Residue by Residue: Substitutions in a Minibinder Against 40S Ribosomal Protein S27A

The target is 40S ribosomal protein S27A from Pentapetalae, and the binder is a minibinder of 84 residues.

Target sequence: MHKYDEALQEGMCCVVNGIFVKTSSGKTIALEVKCSDTIGNVKAMIQNKEGISPDEQVVIFNKMVPEDIDTLTYFYIKNESTLTLITKSKGDANICPDL

Starting binder sequence: SRASLIVGTMLIVLNTGASPDAIKAFFRNNALMLKRISKSKEVKSLADDIIKVLDAAPPGYLSKDDISRLKSIALRMDKVIKNQ

Folding the sequences together gives this model.
Amino acid sequence: MHKYDEALQEGMCCVVNGIFVKTSSGKTIALEVKCSDTIGNVKAMIQNKEGISPDEQVVIFNKMVPEDIDTLTYFYIKNESTLTLITKSKGDANICPDL
Amino acid sequence: SRASLIVGTMLIVLNTGASPDAIKAFFRNNALMLKRISKSKEVKSLADDIIKVLDAAPPGYLSKDDISRLKSIALRMDKVIKNQ
């Protein structure tokens, strides 16, 4: 039994139970997450649902691009937060690189 | 604000290596959102300008000039929103 562990998790981590990921096409994906999850974990969850390789994923939150090792809580990604997902070019550059 | 977040994200997307299709879909969807939520006639007009750029571009392609124009429009939108 871990009543104290559950209480601590509920007081600190369990506030982040679910987030949304909005794709460029406007599709919204719901993900079940934990406070300790990283952006890399989120990209793996997206791969499972959408088939998009994590290497092709760019995740944006609050005008920032977190790195894969960053935790959700480090970026203040809270319960019901919406992240933006953008897919990279597959190595054939159809857009100008001089941005 | 919601509009400021949308426009800021538009600018970031242009620097991510995003595919032309991802840029087109993202900019179109969010330009339409800006037209619905913004109280500024200038922001609504700039959102229409984004759609015009996207409509003129061939399927699956965005030229250097297209990207530059999208960036210029988004920068102007950001400036207008900051002055509200």
């Amino acid at each position: 039994m871990h009543k104290y562990d559950e209480a601590l998790q509920e007081g600190m981590c369990c506030v982040v139970n679910g987030i949304f990921v909005k794709t460029s096409s406007g599709k919204t994906i719901a993900l079940e997450v934990k406070c300790s999850d990283t952006i890399g974990n989120v990209k793996a969850m997206i791969q499972n649902k959408e088939g998009i390789s994590p290497d092709e994923q760019v995740v944006i939150f609050n005008k920032m691009v977190p790195e894969d090792i960053d935790t959700l809580t480090y970026f203040y990604i809270k319960n019901e937060s919406t992240l933006t997902l953008i897919t990279k070019s597959k190595g054939d550059a159809n857009i100008c690189p001089d941005l | 604000s919601r509009a400021s977040l949308i426009v800021g994200t538009m600018l970031i997307v242009l620097n991510t290596g995003a595919s032309p299709d991802a840029i087109k879909a993202f900019f179109r969807n969010n330009a339409l959102m800006l037209k619905r939520i913004s109280k500024s006639k200038e922001v609504k007009s700039l959102a229409d300008d984004i759609i015009k750029v996207l409509d003129a571009a061939p399927p699956g392609y965005l030229s250097k000039d297209d990207i530059s124009r999208l960036k210029s429009i988004a920068l102007r939108m950001d400036k207008v929103i900051k002055n509200q």

Every structure described here is a computed model, and every reported effect on binding comes from a computational interface score, not an experiment.

The first design combined S19Y, in a loop of the binder, with M33W, in its second helix. The binder's Ser19 had formed a backbone-to-backbone hydrogen bond with the target's Thr87, while Met33 only grazed the target's Lys22. The S19Y and M33W variant showed reduced predicted binding to the target, and the parent was kept. The model could not place the new side chains with confidence, so no contacts can be read for them. Both are bulky aromatics, which may have been hard to fit, but the pair cannot be separated.

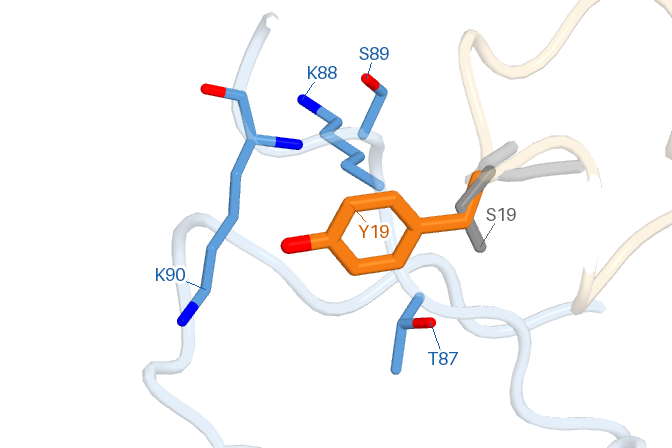
S19Y near the target's Thr87, Lys88, Ser89 and Lys90, with the old side chain in gray, the new one in orange and the target's residues in blue. The close-ups each come from a single predicted structure, whose polar contacts are dashed; the text follows the consensus of the predictions, so the two can differ.

The next design made one substitution, L5Q, in the binder's first helix. Leu5 had rested against the target's Asn62 and Lys63. Predicted binding to the target was examined for the L5Q variant, and the result was a loss relative to the parent, which stayed in place. No reliable position emerged for Gln5. A plausible reason is that glutamine is polar and gives up the greasy surface that leucine offered.

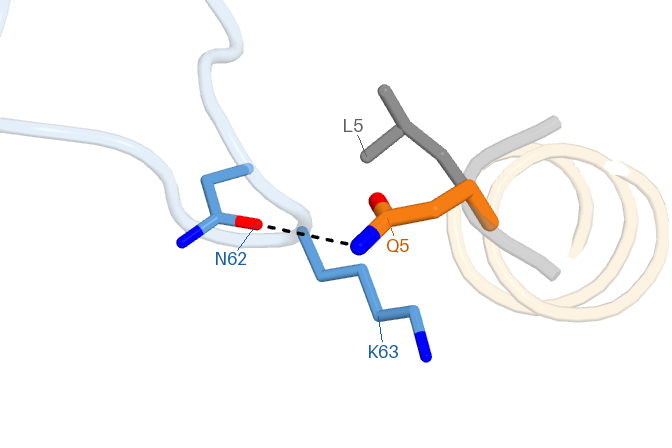
L5Q beside the target's Asn62 and Lys63.

F26K came next, in the binder's second helix. Phe26 had packed against the target's Ser24, Thr84 and Ile86. In this binder, F26K was predicted to reduce binding, and by a large margin, so the parent was retained. The modelled complex lost its dependable arrangement, leaving no trustworthy contacts for Lys26. The likely cause is the exchange of a large, nonpolar aromatic ring for a charged chain at a spot that includes an isoleucine.

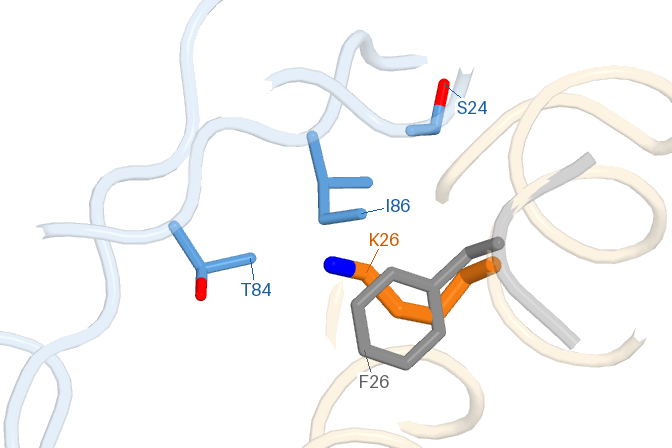
F26K, laid onto the parent's pose, with the target's Ser24, Thr84 and Ile86.

The following design paired S4D with T9Q, both in the binder's first helix. Ser4 had hydrogen-bonded to the target's Lys63, and Thr9 had packed against the target's Ile60. With S4D and T9Q adopted, the target was predicted to be held more tightly, and this design became the new parent. Asp4 formed a salt bridge with Lys63. Gln9 kept the packing on Ile60 and added hydrogen bonds to the backbone of the target's Asn62 and to Thr84. The binder's Lys82 also came close to Lys63, a pairing of like charges that would not be expected to help. Opposite charge at position 4 and a longer polar chain at position 9 both look favorable, though this design alone cannot divide the credit.

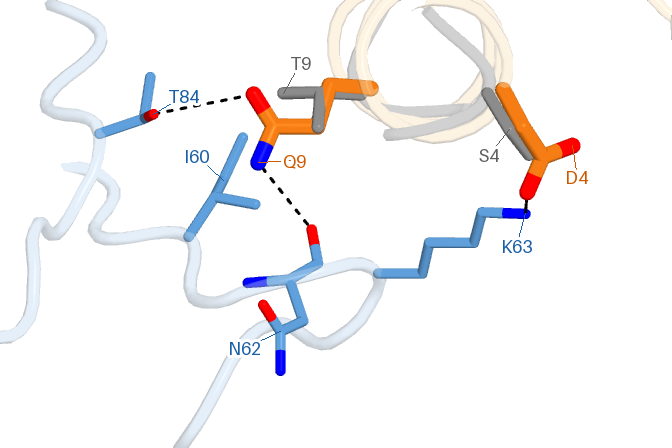
T9Q and S4D with the target's Ile60, Asn62, Lys63 and Thr84.

S19T returned to the loop position seen earlier. In the parent, Ser19 shared a backbone-to-backbone hydrogen bond with the target's Thr87 and packed on the target's Ser89. The S19T variant showed improved predicted binding to the target and was carried forward as the parent. Thr19 kept the backbone hydrogen bond and now packed against Thr87, Lys88 and Ser89. Threonine is only slightly larger than serine, and its extra methyl group probably accounts for the broader contact.

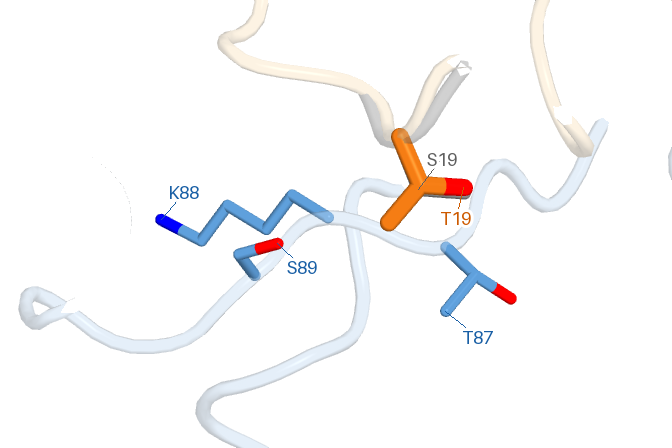
S19T with the target's Thr87, Lys88 and Ser89.

A22L enlarged a small residue in the binder's second helix, where Ala22 had packed against the target's Thr87. Predicted binding to the target was the question for the A22L variant, and the result was a large loss relative to the parent, which remained unchanged. Leu22 had no confidently modelled place at the interface. Leucine is much bulkier than alanine, so crowding is a reasonable inference.

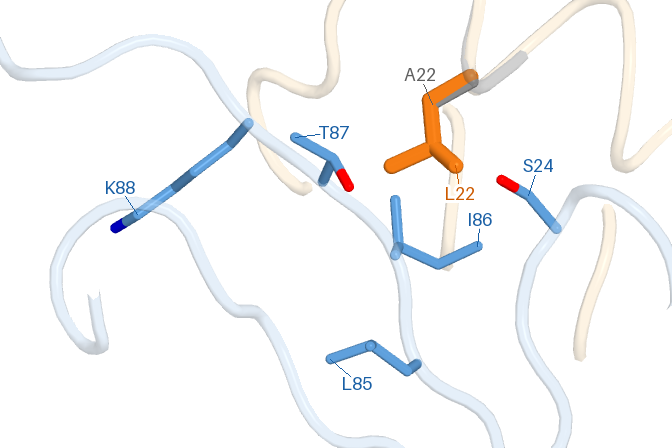
A22L, laid onto the parent's pose, with the target's Ser24, Leu85, Ile86, Thr87 and Lys88.

A18G removed a methyl group from the loop just before Thr19. Ala18 had made only slight contact with the target's Ile86, Thr87 and Lys88. In this binder, A18G was predicted to reduce binding sharply, and the parent was kept. Gly18 touched the same target residues just as lightly, yet the binder's modelled pose shifted. The local contacts do not explain so large a drop; glycine's greater flexibility may have contributed.

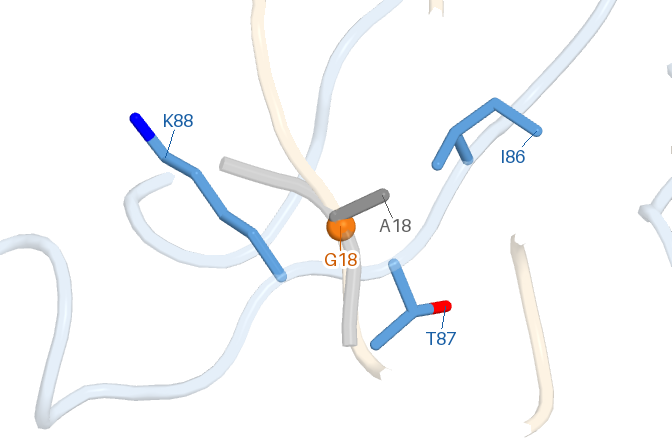
A18G with the target's Ile86, Thr87 and Lys88.

L5E tested the first helix again, this time with a negative charge. In the current parent, Leu5 packed on the target's Asn62. With L5E adopted, the target was predicted to be held more weakly, so the parent stood. Glu5 still packed on Asn62, which means the listed contact does not account for the loss. As with glutamine at this position, the missing nonpolar surface is a possible reason, and the target's nearby Lys63 did not rescue the acidic side chain.

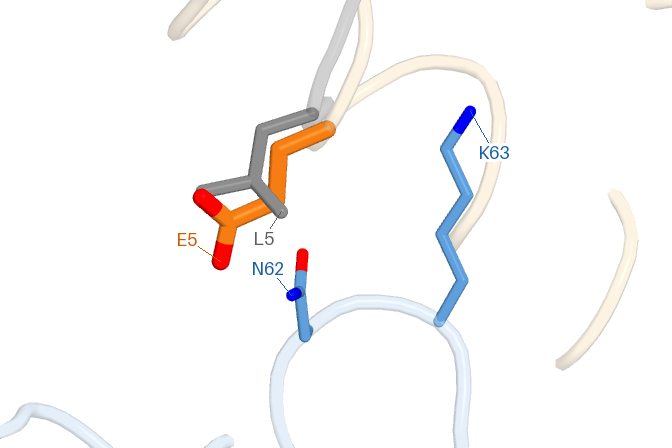
L5E with the target's Asn62 and Lys63.

Q9H replaced the glutamine introduced earlier. Gln9 had packed on the target's Ile60 and hydrogen-bonded to the backbone of Asn62 and to Thr84. The Q9H variant showed reduced predicted binding to the target and was set aside. His9 still packed on Ile60, added packing on Lys63 and hydrogen-bonded to the backbone of Lys63, but the links to Asn62 and Thr84 were gone. Losing those two polar contacts may have outweighed the new ones.

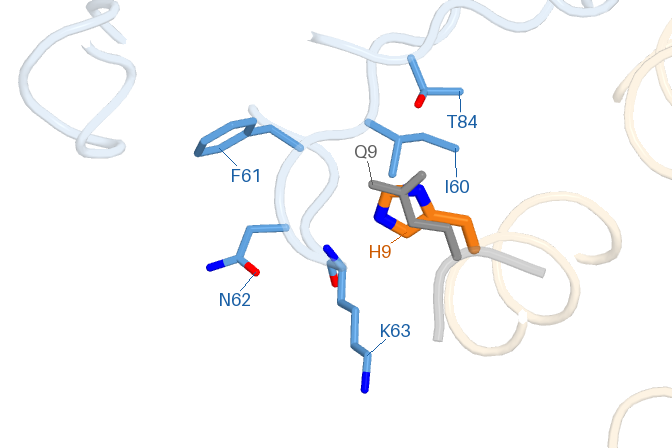
Q9H with the target's Ile60, Phe61, Asn62, Lys63 and Thr84.

A18F went the opposite way from glycine at the same loop position, where Ala18 lightly touched the target's Ile86, Thr87 and Lys88. Predicted binding to the target was compared for the A18F variant, and the result was a large loss relative to the parent, which was retained. The model gave no settled placement for Phe18. A bulky aromatic ring probably asks for more room than this loop can offer.

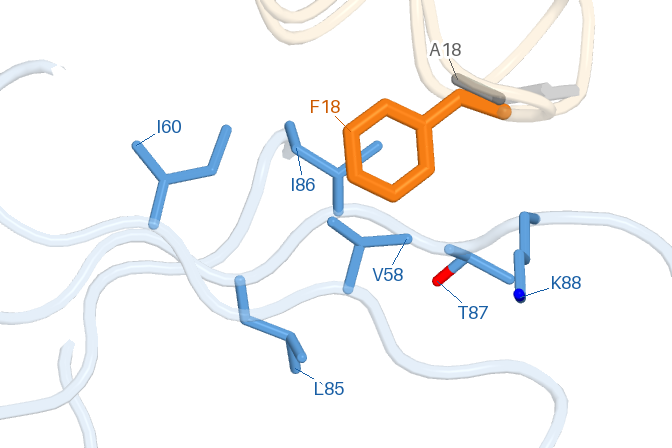
A18F, laid onto the parent's pose, with the target's Val58, Ile60, Leu85, Ile86, Thr87 and Lys88.

D4T took away the acid in the first helix, where Asp4 had held a salt bridge with the target's Lys63. In this binder, D4T was predicted to reduce binding, and Asp4 stayed. Thr4 only brushed Lys63. Threonine is uncharged and cannot form a salt bridge, which offers a simple explanation. Because this was a single substitution, it also supports aspartate at position 4 in its own right, at least when compared with threonine.

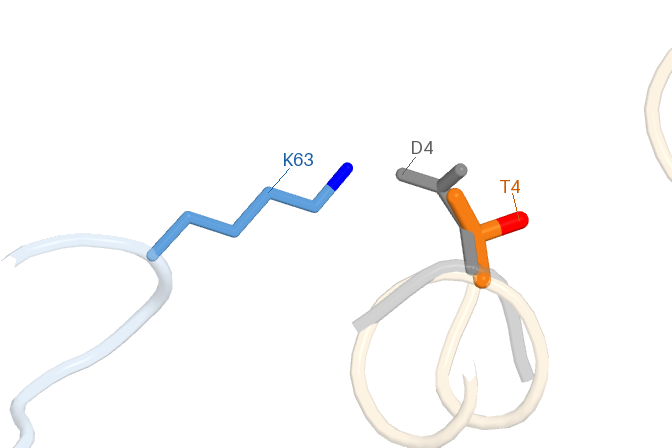
D4T with the target's Lys63.

The next design joined Q9Y in the first helix with T19A in the loop. Gln9 had packed on the target's Ile60 and hydrogen-bonded to the backbone of Asn62 and to Thr84; Thr19 had held its backbone hydrogen bond with Thr87 while packing on Thr87, Lys88 and Ser89. With Q9Y and T19A adopted, the target was predicted to be held much more weakly, so the parent was kept. Neither new residue had a dependable modelled position. Tyrosine is far bulkier than glutamine and alanine smaller than threonine, but which change did the harm is unresolved.

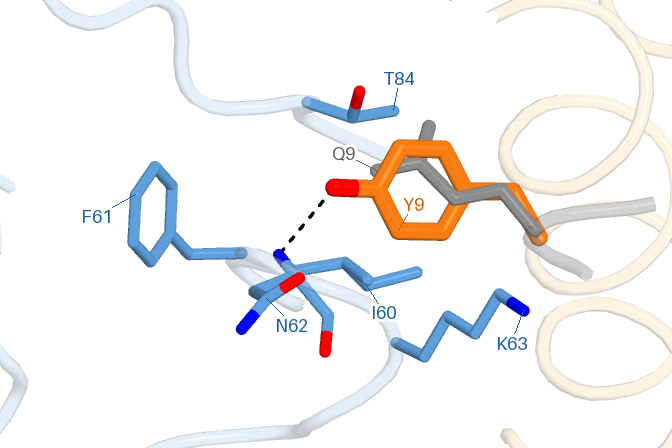
Q9Y with the target's Ile60, Phe61, Asn62, Lys63 and Thr84.

V13Y and A22M were then introduced together, in the first and second helices. Val13 had packed on the target's Ile86, and Ala22 on the target's Thr87. The V13Y and A22M variant showed strongly reduced predicted binding to the target, and the parent was unchanged. No confident contacts could be assigned to either new side chain. Both are larger than the residues they replaced, so crowding is a fair guess, though it cannot be pinned on one of them.

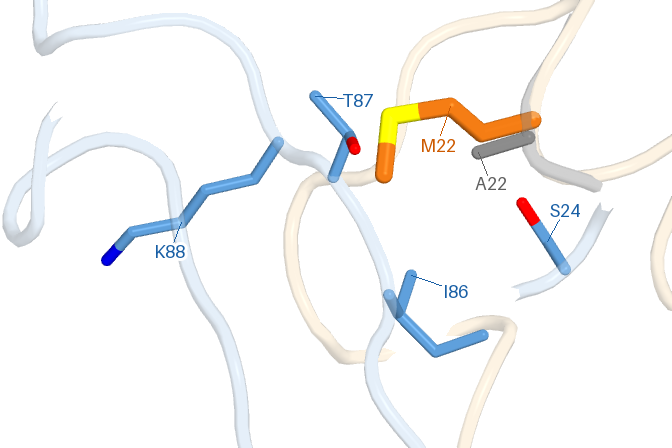
A22M, laid onto the parent's pose, with the target's Ser24, Ile86, Thr87 and Lys88.

T16V exchanged one side chain for another of similar size in a binder loop. Thr16 had packed on the target's Val58. Predicted binding to the target was assessed for the T16V variant, and the result was a gain over the parent, so this design took its place. Val16 packed on the same Val58. The contact itself did not change in kind, but valine is less polar than threonine and probably suits a valine neighbor better.

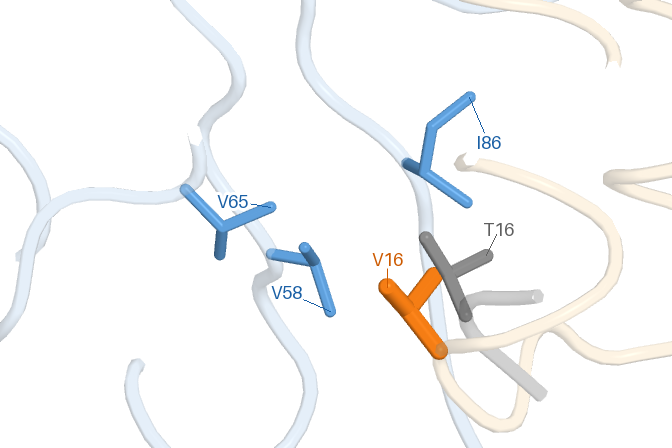
T16V with the target's Val58, Val65 and Ile86.

G8A added a methyl group in the first helix, where Gly8 had scarcely met the target's Lys63. In this binder, G8A was predicted to leave binding about the same, and the parent was kept. Ala8 packed on Lys63, Leu5 did so too, and Lys82 no longer sat close to that like-charged residue. These changes look helpful on paper, so the contacts do not explain why no gain followed.

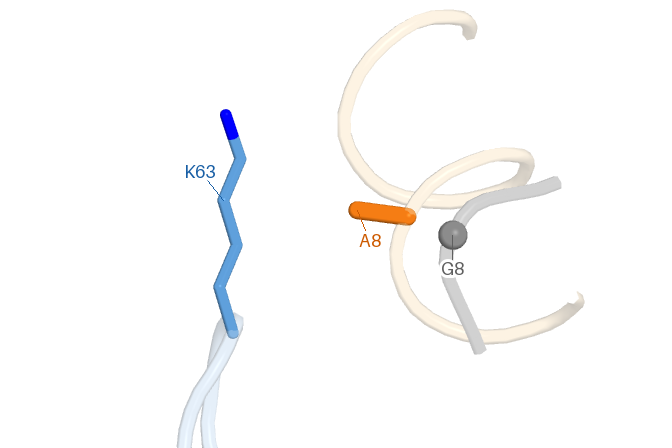
G8A with the target's Lys63.

G17N, in the loop, was combined with A25S, in the second helix. Gly17 had lightly touched the target's Lys88 and Ser89, and Ala25 had packed on the target's Ser24. With G17N and A25S adopted, the target was predicted to be held about equally tightly, and the parent stayed. Asn17 formed a backbone-to-backbone hydrogen bond with Ser89, while Ser25 kept the packing on Ser24. The added hydrogen bond brought no clear net benefit, and any opposing effects of the two substitutions would be hidden.

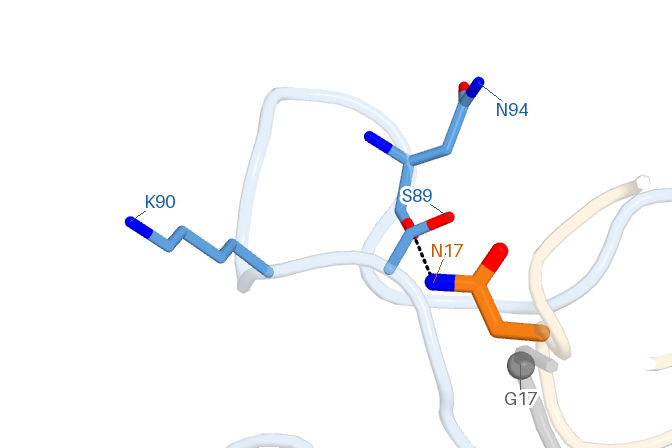
G17N with the target's Ser89, Lys90 and Asn94.

V13W, in the first helix, was joined with K64W, in the fourth. Val13 had packed on the target's Ile86, whereas Lys64 had no steady contact with the target. The V13W and K64W variant showed strongly reduced predicted binding to the target and was not carried forward. Neither tryptophan was placed with confidence. Tryptophan is much larger than valine, which may have disturbed the packing near Ile86, but the share owed to K64W is unknown.

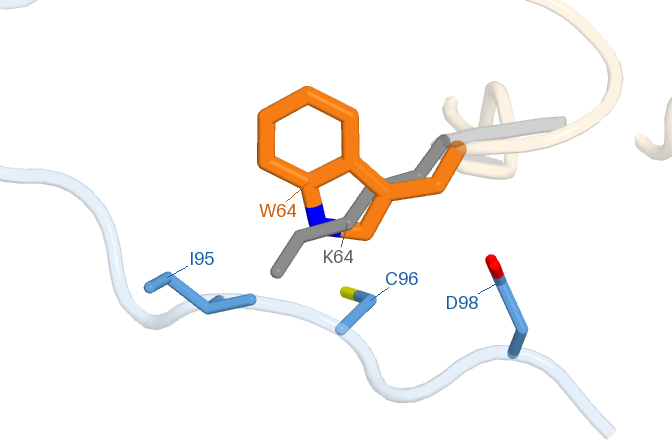
K64W, laid onto the parent's pose, with the target's Ile95, Cys96 and Asp98.

The overall best was therefore the T16V design, which also carries S4D, T9Q and S19T. It was predicted to bind far better than the starting design, with a confidently modelled interface.

Final binder sequence: SRADLIVGQMLIVLNVGATPDAIKAFFRNNALMLKRISKSKEVKSLADDIIKVLDAAPPGYLSKDDISRLKSIALRMDKVIKNQ

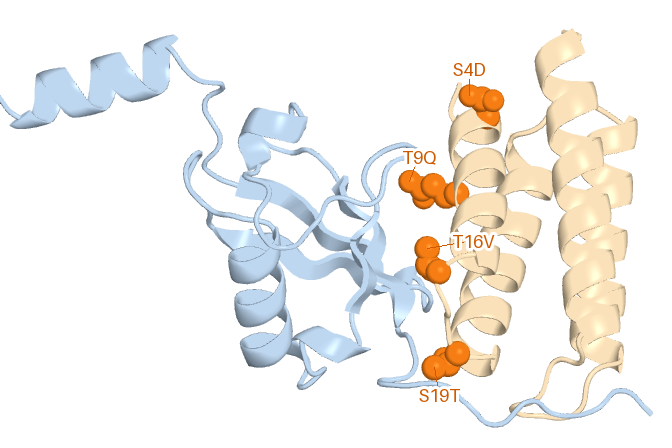
The whole final complex, with the target in pale blue, the binder in pale orange and the side chains that differ from the start as orange spheres.

Taken together, the predictions favor a binder that meets this target with a nonpolar center, well-placed polar contacts at the edge and small residues where space seems short. At the center, Phe26 serves the patch of Ser24, Thr84 and Ile86, and a charged lysine there was strongly disfavored. Val16 suits Val58. Val13 packs on Ile86; larger aromatics there fared badly, though always alongside another substitution. Leu5 is best left nonpolar, since neither glutamine nor glutamate matched it.

Around the target's Lys63, the predictions favor an acid at position 4. At position 9 they favor glutamine, which packs on Ile60 while reaching Asn62 and Thr84; histidine was weaker, and tyrosine failed in a paired design. Threonine at position 19 adds packing to a backbone hydrogen bond with Thr87.

Size matters most at positions 18 and 22. Alanine was preferred over both glycine and phenylalanine at 18, and over leucine at 22, with methionine there also failing in a pair. Positions 8, 17 and 25 appear more tolerant, the last two having been tested only together. What to avoid, then, is bulk in these tight places, charge in the nonpolar center and the loss of the acid facing Lys63.